# Minibinder replacements against a Streptomyces BsuPI domain protein

The target was an intracellular proteinase inhibitor BsuPI domain-containing protein from Streptomyces, or possibly one domain of it.

Target sequence: MRSVKESYRPDEKPKFELVVKNSGGSACKVNFGATAAMFVITDDKGEEHVWNSGDCVRGTGAVLFEVPGSGETKRTVEWDRRRSAPQCATPSGPTAAVPGTYRVEVKVAGVTDRTEFTLEKA

The site spanned several strands and nearby loops. It offered backbone hydrogen bonds along A62–E66 and T76–E78, charged side chains at K29, E66 and R75, and a hydrophobic patch around F39, W51, V77 and W79.

Starting minibinder, 89 residues: GEEEEEAFADALFAAIRAARRAARRRGRPGRFRVRVTSPSTRRPRRRRTRTVTLEIDGDDVNVYDARGRFIARYVPPGDSSTLPLSQLA

Folding the sequences together gives this model.
Amino acid sequence: MRSVKESYRPDEKPKFELVVKNSGGSACKVNFGATAAMFVITDDKGEEHVWNSGDCVRGTGAVLFEVPGSGETKRTVEWDRRRSAPQCATPSGPTAAVPGTYRVEVKVAGVTDRTEFTLEKA
Amino acid sequence: GEEEEEAFADALFAAIRAARRAARRRGRPGRFRVRVTSPSTRRPRRRRTRTVTLEIDGDDVNVYDARGRFIARYVPPGDSSTLPLSQLA
């Protein structure tokens, strides 16, 4: 996983490229849905919670990436810059994430990957 | 059991592939209401049929059950559209 840009202007949504590789001989499917994967956005030190895919789960539906044998599947995902809290509670403080450096982490199929990005000042 | 769910998954993906092919032939997005039939291991003389709606969204396919509840999204290789991160939840 990598951030499409290192930094984002206030009117841009951060975008992340998910790359799933399959070294096996036949196609497989990897579930990125909320019951099988977790995305977490924190400050750059991993200390402050900003957004978590498990905070406001709307359903248990699967999101199945088909990955060709000996190949890869790439897909861009975007974050709306809105903070979240557990159990879909209202976050304390501003809903919009402030300027600063952030970390995004994904855990799926027993693998953890992470990257950093910056939200620019106006 | 697991064999019943695997058989249903196989039938569902066959229906997904057919729906994508049909949408490509027409050159437009579409919705397909499909009956997916699979064998039942609890009652071997009966088949289990589930109605799903397949909604073509670019190269992706959204799957809904008979009550309109979202149950899956299929993401093929090579799809370049952007997904909101919140739609993975």

The binder's fourth strand paired with target A62–E66, its first helix lay near target K29, and its C-terminal loop ran past target R75 to the hydrophobic patch. All structures and binding outcomes here were predicted by computer rather than measured. Each mutant was compared with its parent, the best design up to that point.

## 1. S80→D

Binder S80, in the C-terminal loop, had no lasting contact with the target. Predicted binding was unaffected by S80→D, and the parent was kept. The aspartate found no partner either, which probably explained the indifference.

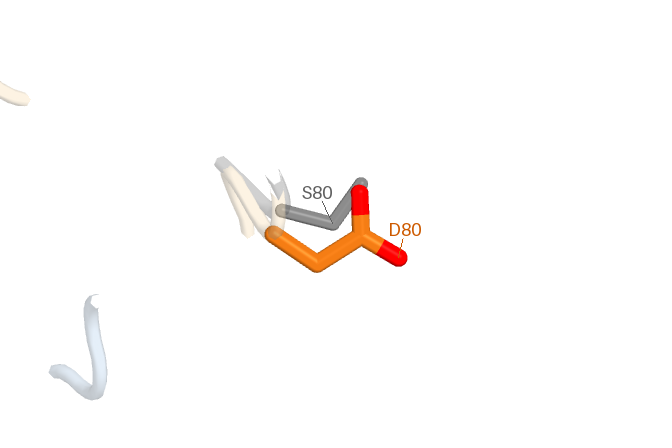
S80→D, with the old side chain gray and the new one orange; target residues, blue in other close-ups, were too distant to draw. Each close-up shows one of several predicted models, with close polar atoms joined by dashes; the text follows the consensus of the predictions, so the two can differ.

## 2. S81→L, L83→Y, L85→K

In the same loop, S81 hydrogen-bonded to target R75, L83 paired with the backbone of target T76 and E78, and L85 rested in the hydrophobic patch. The combination was likely a major setback, and the mutant could not be placed reliably on the target. Burying a charged lysine among aromatic rings was a plausible cause, though it was not tested alone.

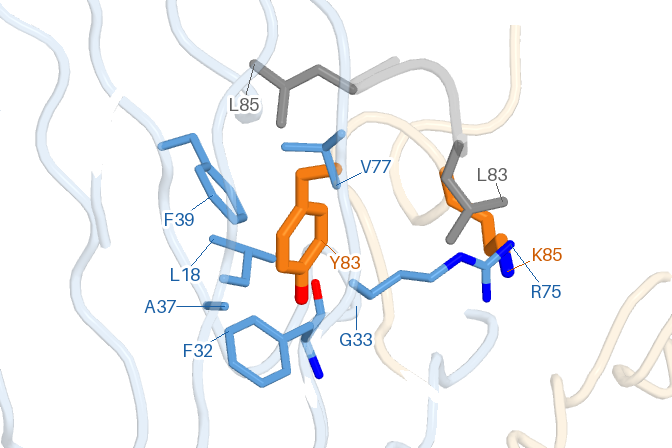
L83→Y and L85→K laid onto the parent's pose, near target F32, F39, R75 and V77.

## 3. P77→N

Binder P77, just beyond the fourth strand, lay against target E66 and P68. As far as predicted binding went, P77→N was highly detrimental. No convincing bound arrangement emerged, perhaps because the polar amide fitted poorly where the compact ring had been.

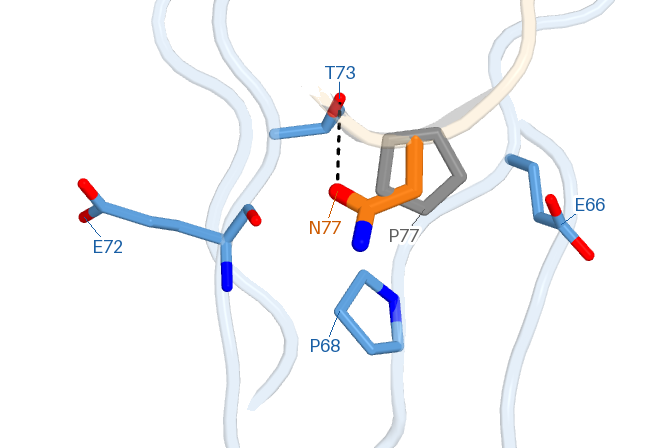
P77→N beside target E66, P68, E72 and T73.

## 4. A9→L

Binder A9, in the first helix, made no persistent target contact. The expected effect of A9→L on affinity was beneficial, and this mutant became the parent. Leucine reached target K29, binder E6 and D10 gained salt bridges to that lysine, and binder F13 met target E66, although binder R73 left target V63. The larger side chain probably supported the lysine's hydrocarbon stem, positioning its charged tip near the acids.

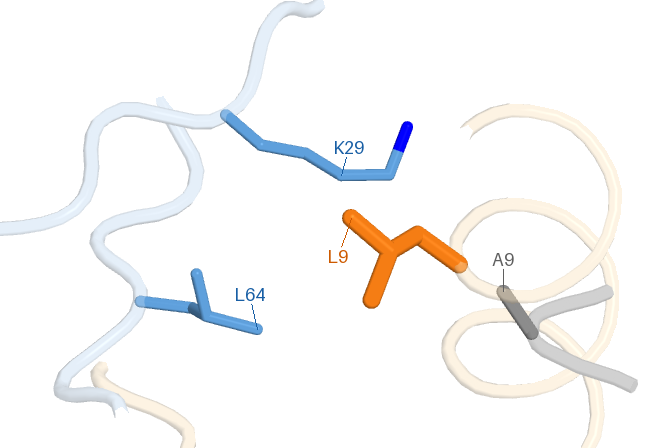
A9→L beside target K29 and L64.

## 5. D60→S, S81→T, L85→V

Binder D60, in the third strand, formed a salt bridge with target R75, to which binder S81 also hydrogen-bonded. Binder L85 occupied the hydrophobic patch, where it now touched target F16 too. The set was likely a wash and was not kept. Both links to R75 faded, while valine retained target F39, W51 and V77 but lost F16 and W79. A smaller hydrophobic residue seemed adequate in this combination.

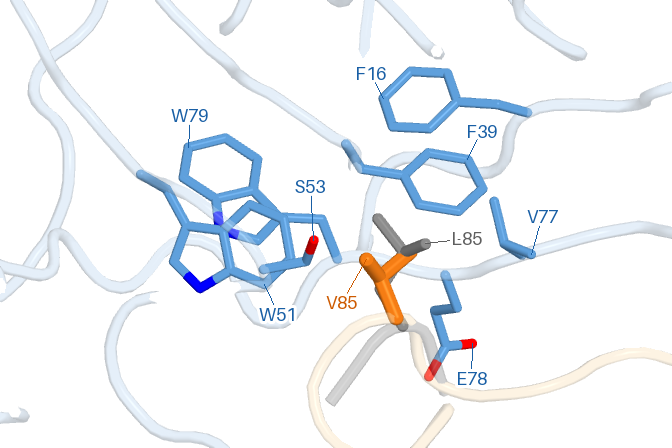
L85→V among target F16, F39, W51, V77 and W79.

## 6. E6→Q, D10→I, P77→K

Binder E6 and D10 formed salt bridges with target K29, and binder P77 touched target E66 and P68. Modelled binding was greatly diminished by these replacements, leaving no dependable complex. Removing the helix charges, crowding position 77, or both could have been responsible.

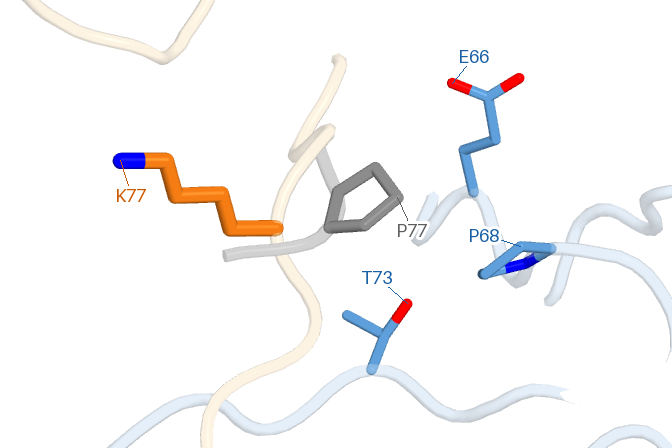
P77→K laid onto the parent's pose, near target E66, P68 and T73.

## 7. I71→D, Y74→M, P77→E

On the binder's fourth strand, I71 paired with the backbone of target A62 and Y74 hydrogen-bonded to target E66, which binder P77 also touched. For predicted binding, the trio was severely detrimental, and the binder's placement became uncertain. Glutamate may have been repelled by target E66, but the lost tyrosine hydroxyl and the new charge on the strand were also suspects.

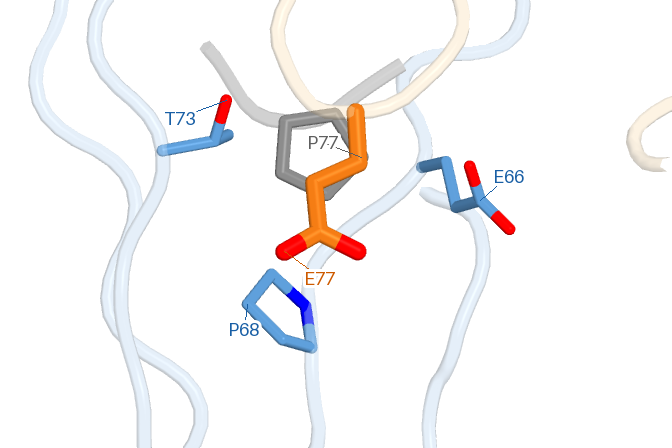
P77→E beside target E66, P68 and T73.

## 8. P77→A

The ring of binder P77 leaned on target E66 and P68. No effect on affinity was expected from P77→A, so the parent stayed. Alanine kept both contacts and added a backbone hydrogen bond to E66, while binder F13 lost touch with target L64. Set beside the asparagine result, this suggested that compactness mattered more than the ring itself.

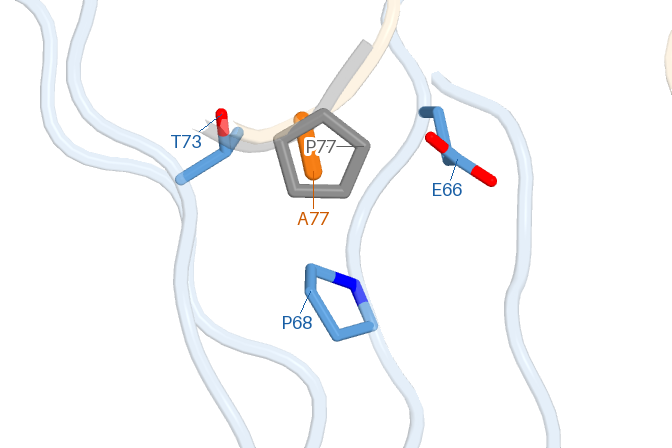
P77→A beside target E66, P68 and T73.

## 9. L83→I

Binder L83 made backbone hydrogen bonds with target T76 and E78. Computed binding was diminished by L83→I, and the parent was retained. Isoleucine preserved those bonds and touched target R75, but binder D79 lost its packing and salt bridge there, and binder E6 lost its bridge to target K29. Branching close to the backbone may have disturbed how the loop met R75.

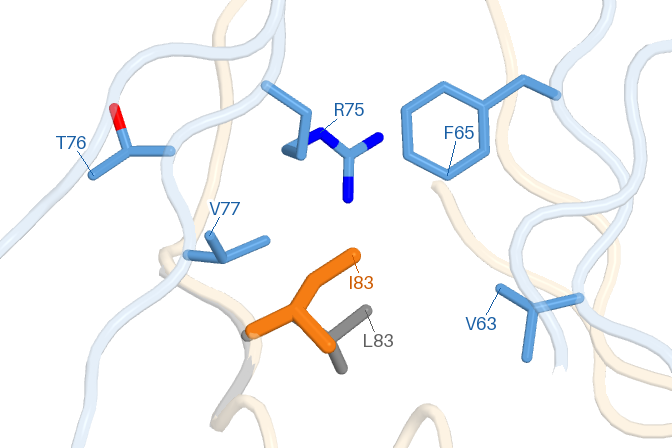
L83→I among target V63, F65, R75, T76 and V77.

## 10. D10→N, D79→V, L85→W

Binder D10 and D79 formed salt bridges with target K29 and R75 respectively, and binder L85 sat in the hydrophobic patch. Together the replacements were likely a setback. Asparagine offered K29 only a hydrogen bond, valine merely lay against R75, and binder S81 lost its bonds to that arginine. Tryptophan kept the patch contacts, so weaker polar pairing was a plausible cause, though its bulk could not be excluded.

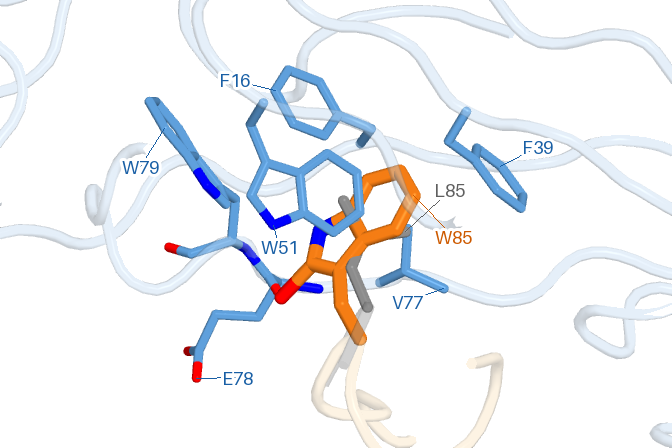
L85→W among target F16, F39, W51, V77, E78 and W79.

## 11. D60→Y, D79→Q, S81→N

Binder D60 and D79 held target R75 through salt bridges, and binder S81 held it through hydrogen bonds. As far as modelled binding went, the set was neutral, and it was not carried forward. Of the new residues, only Q79 engaged R75, by packing and a backbone hydrogen bond. Charge pairing with this arginine therefore appeared dispensable.

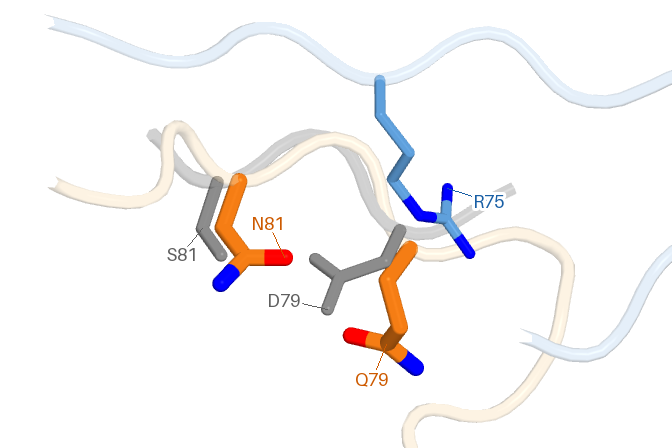
D79→Q and S81→N beside target R75.

## 12. D79→S

Binder D79 lay against target R75 and paired with its charge. The predicted effect of D79→S on affinity was negligible, leaving the parent in place. Serine stayed against the arginine and hydrogen-bonded to it, apparently an adequate substitute for the salt bridge.

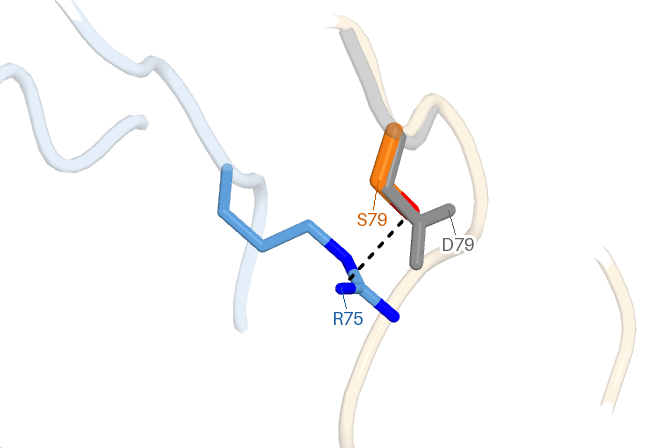
D79→S beside target R75.

## 13. D10→E

From the first helix, binder D10 formed a salt bridge with target K29. Predicted binding was weakened by D10→E. Despite its identical charge, glutamate made no stable target contact, and the bridge from binder E6 disappeared too. The extra methylene probably upset the geometry around K29.

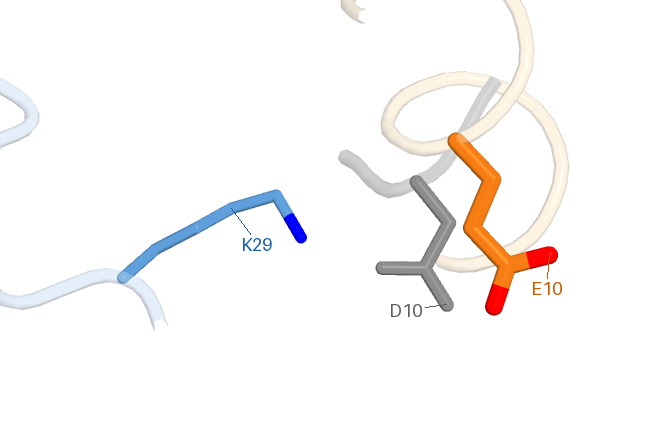
D10→E beside target K29.

## 14. D10→E, I71→V, V75→Q

Binder D10 bridged to target K29, and binder I71 paired with target A62. Further along the fourth strand, V75 paired with target L64 and E66 while nestling against target F65 and R75. These replacements were likely a large setback, and no trustworthy complex was obtained. The loss exceeded that from D10→E alone, possibly because polar glutamine suited F65 poorly, although I71→V may have contributed.

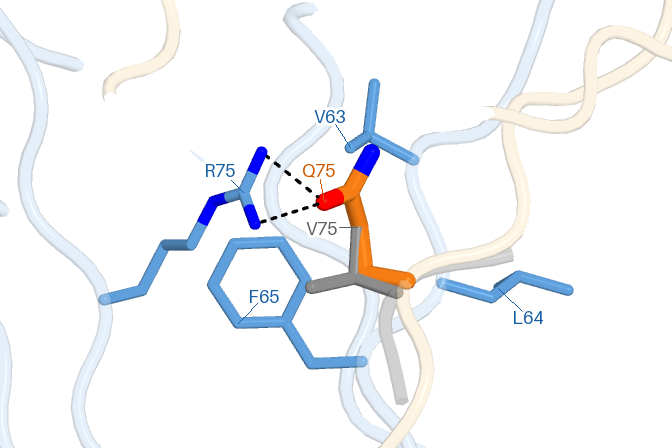
V75→Q among target V63, L64, F65 and R75.

## 15. D10→Q, V75→E, T82→W

Binder D10 engaged target K29, binder V75 touched target F65 and R75, and binder T82 lay on target T76 and E78. In terms of computed binding, the combination was strongly detrimental. Without a reliable bound structure, the cause remained open: a lost salt bridge, a charge against F65, or an oversized loop residue.

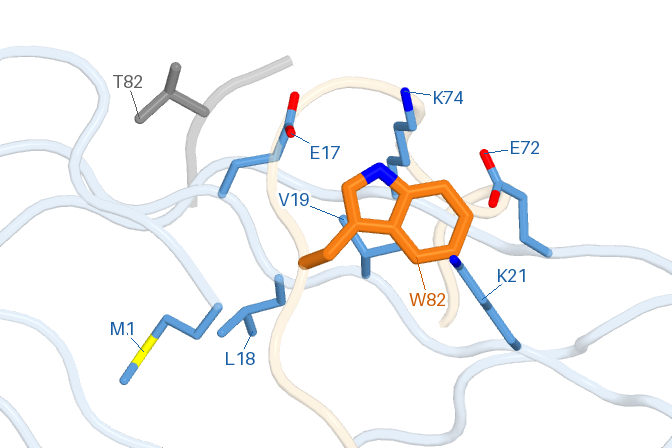
T82→W laid onto the parent's pose, near target E17, V19, K21 and K74.

## 16. L85→R

Binder L85 nestled among target F16, F39, W51, V77 and W79. The expected effect of L85→R on affinity was severely detrimental, with no credible placement on the target. This single replacement suggested that the patch rejected a positive charge, consistent with the earlier lysine mutant and with the contacts that valine and tryptophan had preserved.

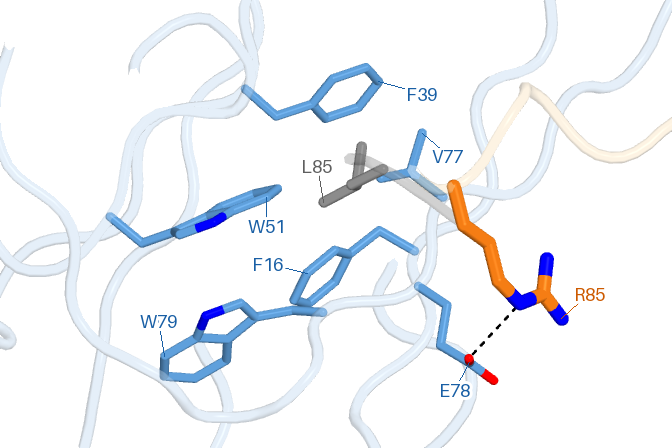
L85→R among target F16, F39, W51, V77, E78 and W79.

## 17. P77→A, D79→S, L83→I

Binder P77 touched target E66 and P68, binder D79 bridged to target R75, and binder L83 paired with target T76 and E78. Predicted binding was enhanced by the combination, and all three replacements were kept. Alanine added a backbone hydrogen bond to target E66, serine hydrogen-bonded to target R75, and isoleucine reached both R75 and target F65.

Individually, the first two had been neutral and L83→I detrimental, so the gain depended on context. The smaller residues may have let the loop seat isoleucine against F65 while position 79 stayed on R75.

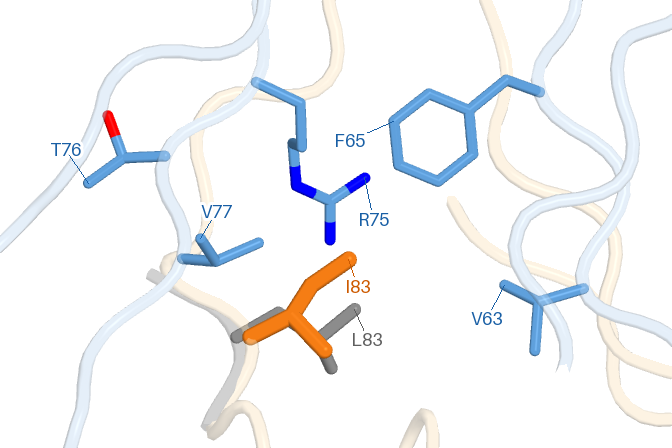
L83→I among target V63, F65, R75, T76 and V77.

## The final design

Mutant 17 was the best overall, carrying A9→L, P77→A, D79→S and L83→I. It was predicted to bind far better than the starting design, and its interface was modelled with confidence.

Final sequence: GEEEEEAFLDALFAAIRAARRAARRRGRPGRFRVRVTSPSTRRPRRRRTRTVTLEIDGDDVNVYDARGRFIARYVPAGSSSTIPLSQLA

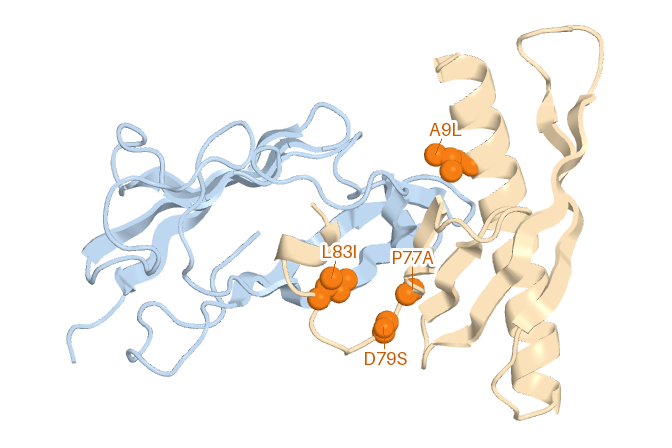
The final complex, with the target pale blue, the binder pale orange and side chains that differed from the start as orange spheres.

## What the target wanted from a binder

The modelled interface rested on backbone pairing, from binder I71, R73 and V75 to target A62–E66, and from binder positions 83 and 85 to target T76–E78. Around that framework, the predictions favored hydrophobic side chains on the binder: leucine at 85 for the aromatic patch, valine at 75 beside target F65, and leucine at 9 against target K29, accompanied by the acids E6 and D10.

In the binder's loop, they favored compact proline or alanine at 77 and a polar partner for target R75 at 79, which did not need a charge. Isoleucine at 83 was preferred only alongside A77 and S79.

The predictions argued against arginine at binder position 85, asparagine at 77 and the longer acid at 10. Lysine at 85, charged residues at 77 and polar or charged residues at 75 also looked worth avoiding, though that evidence came only from combined replacements.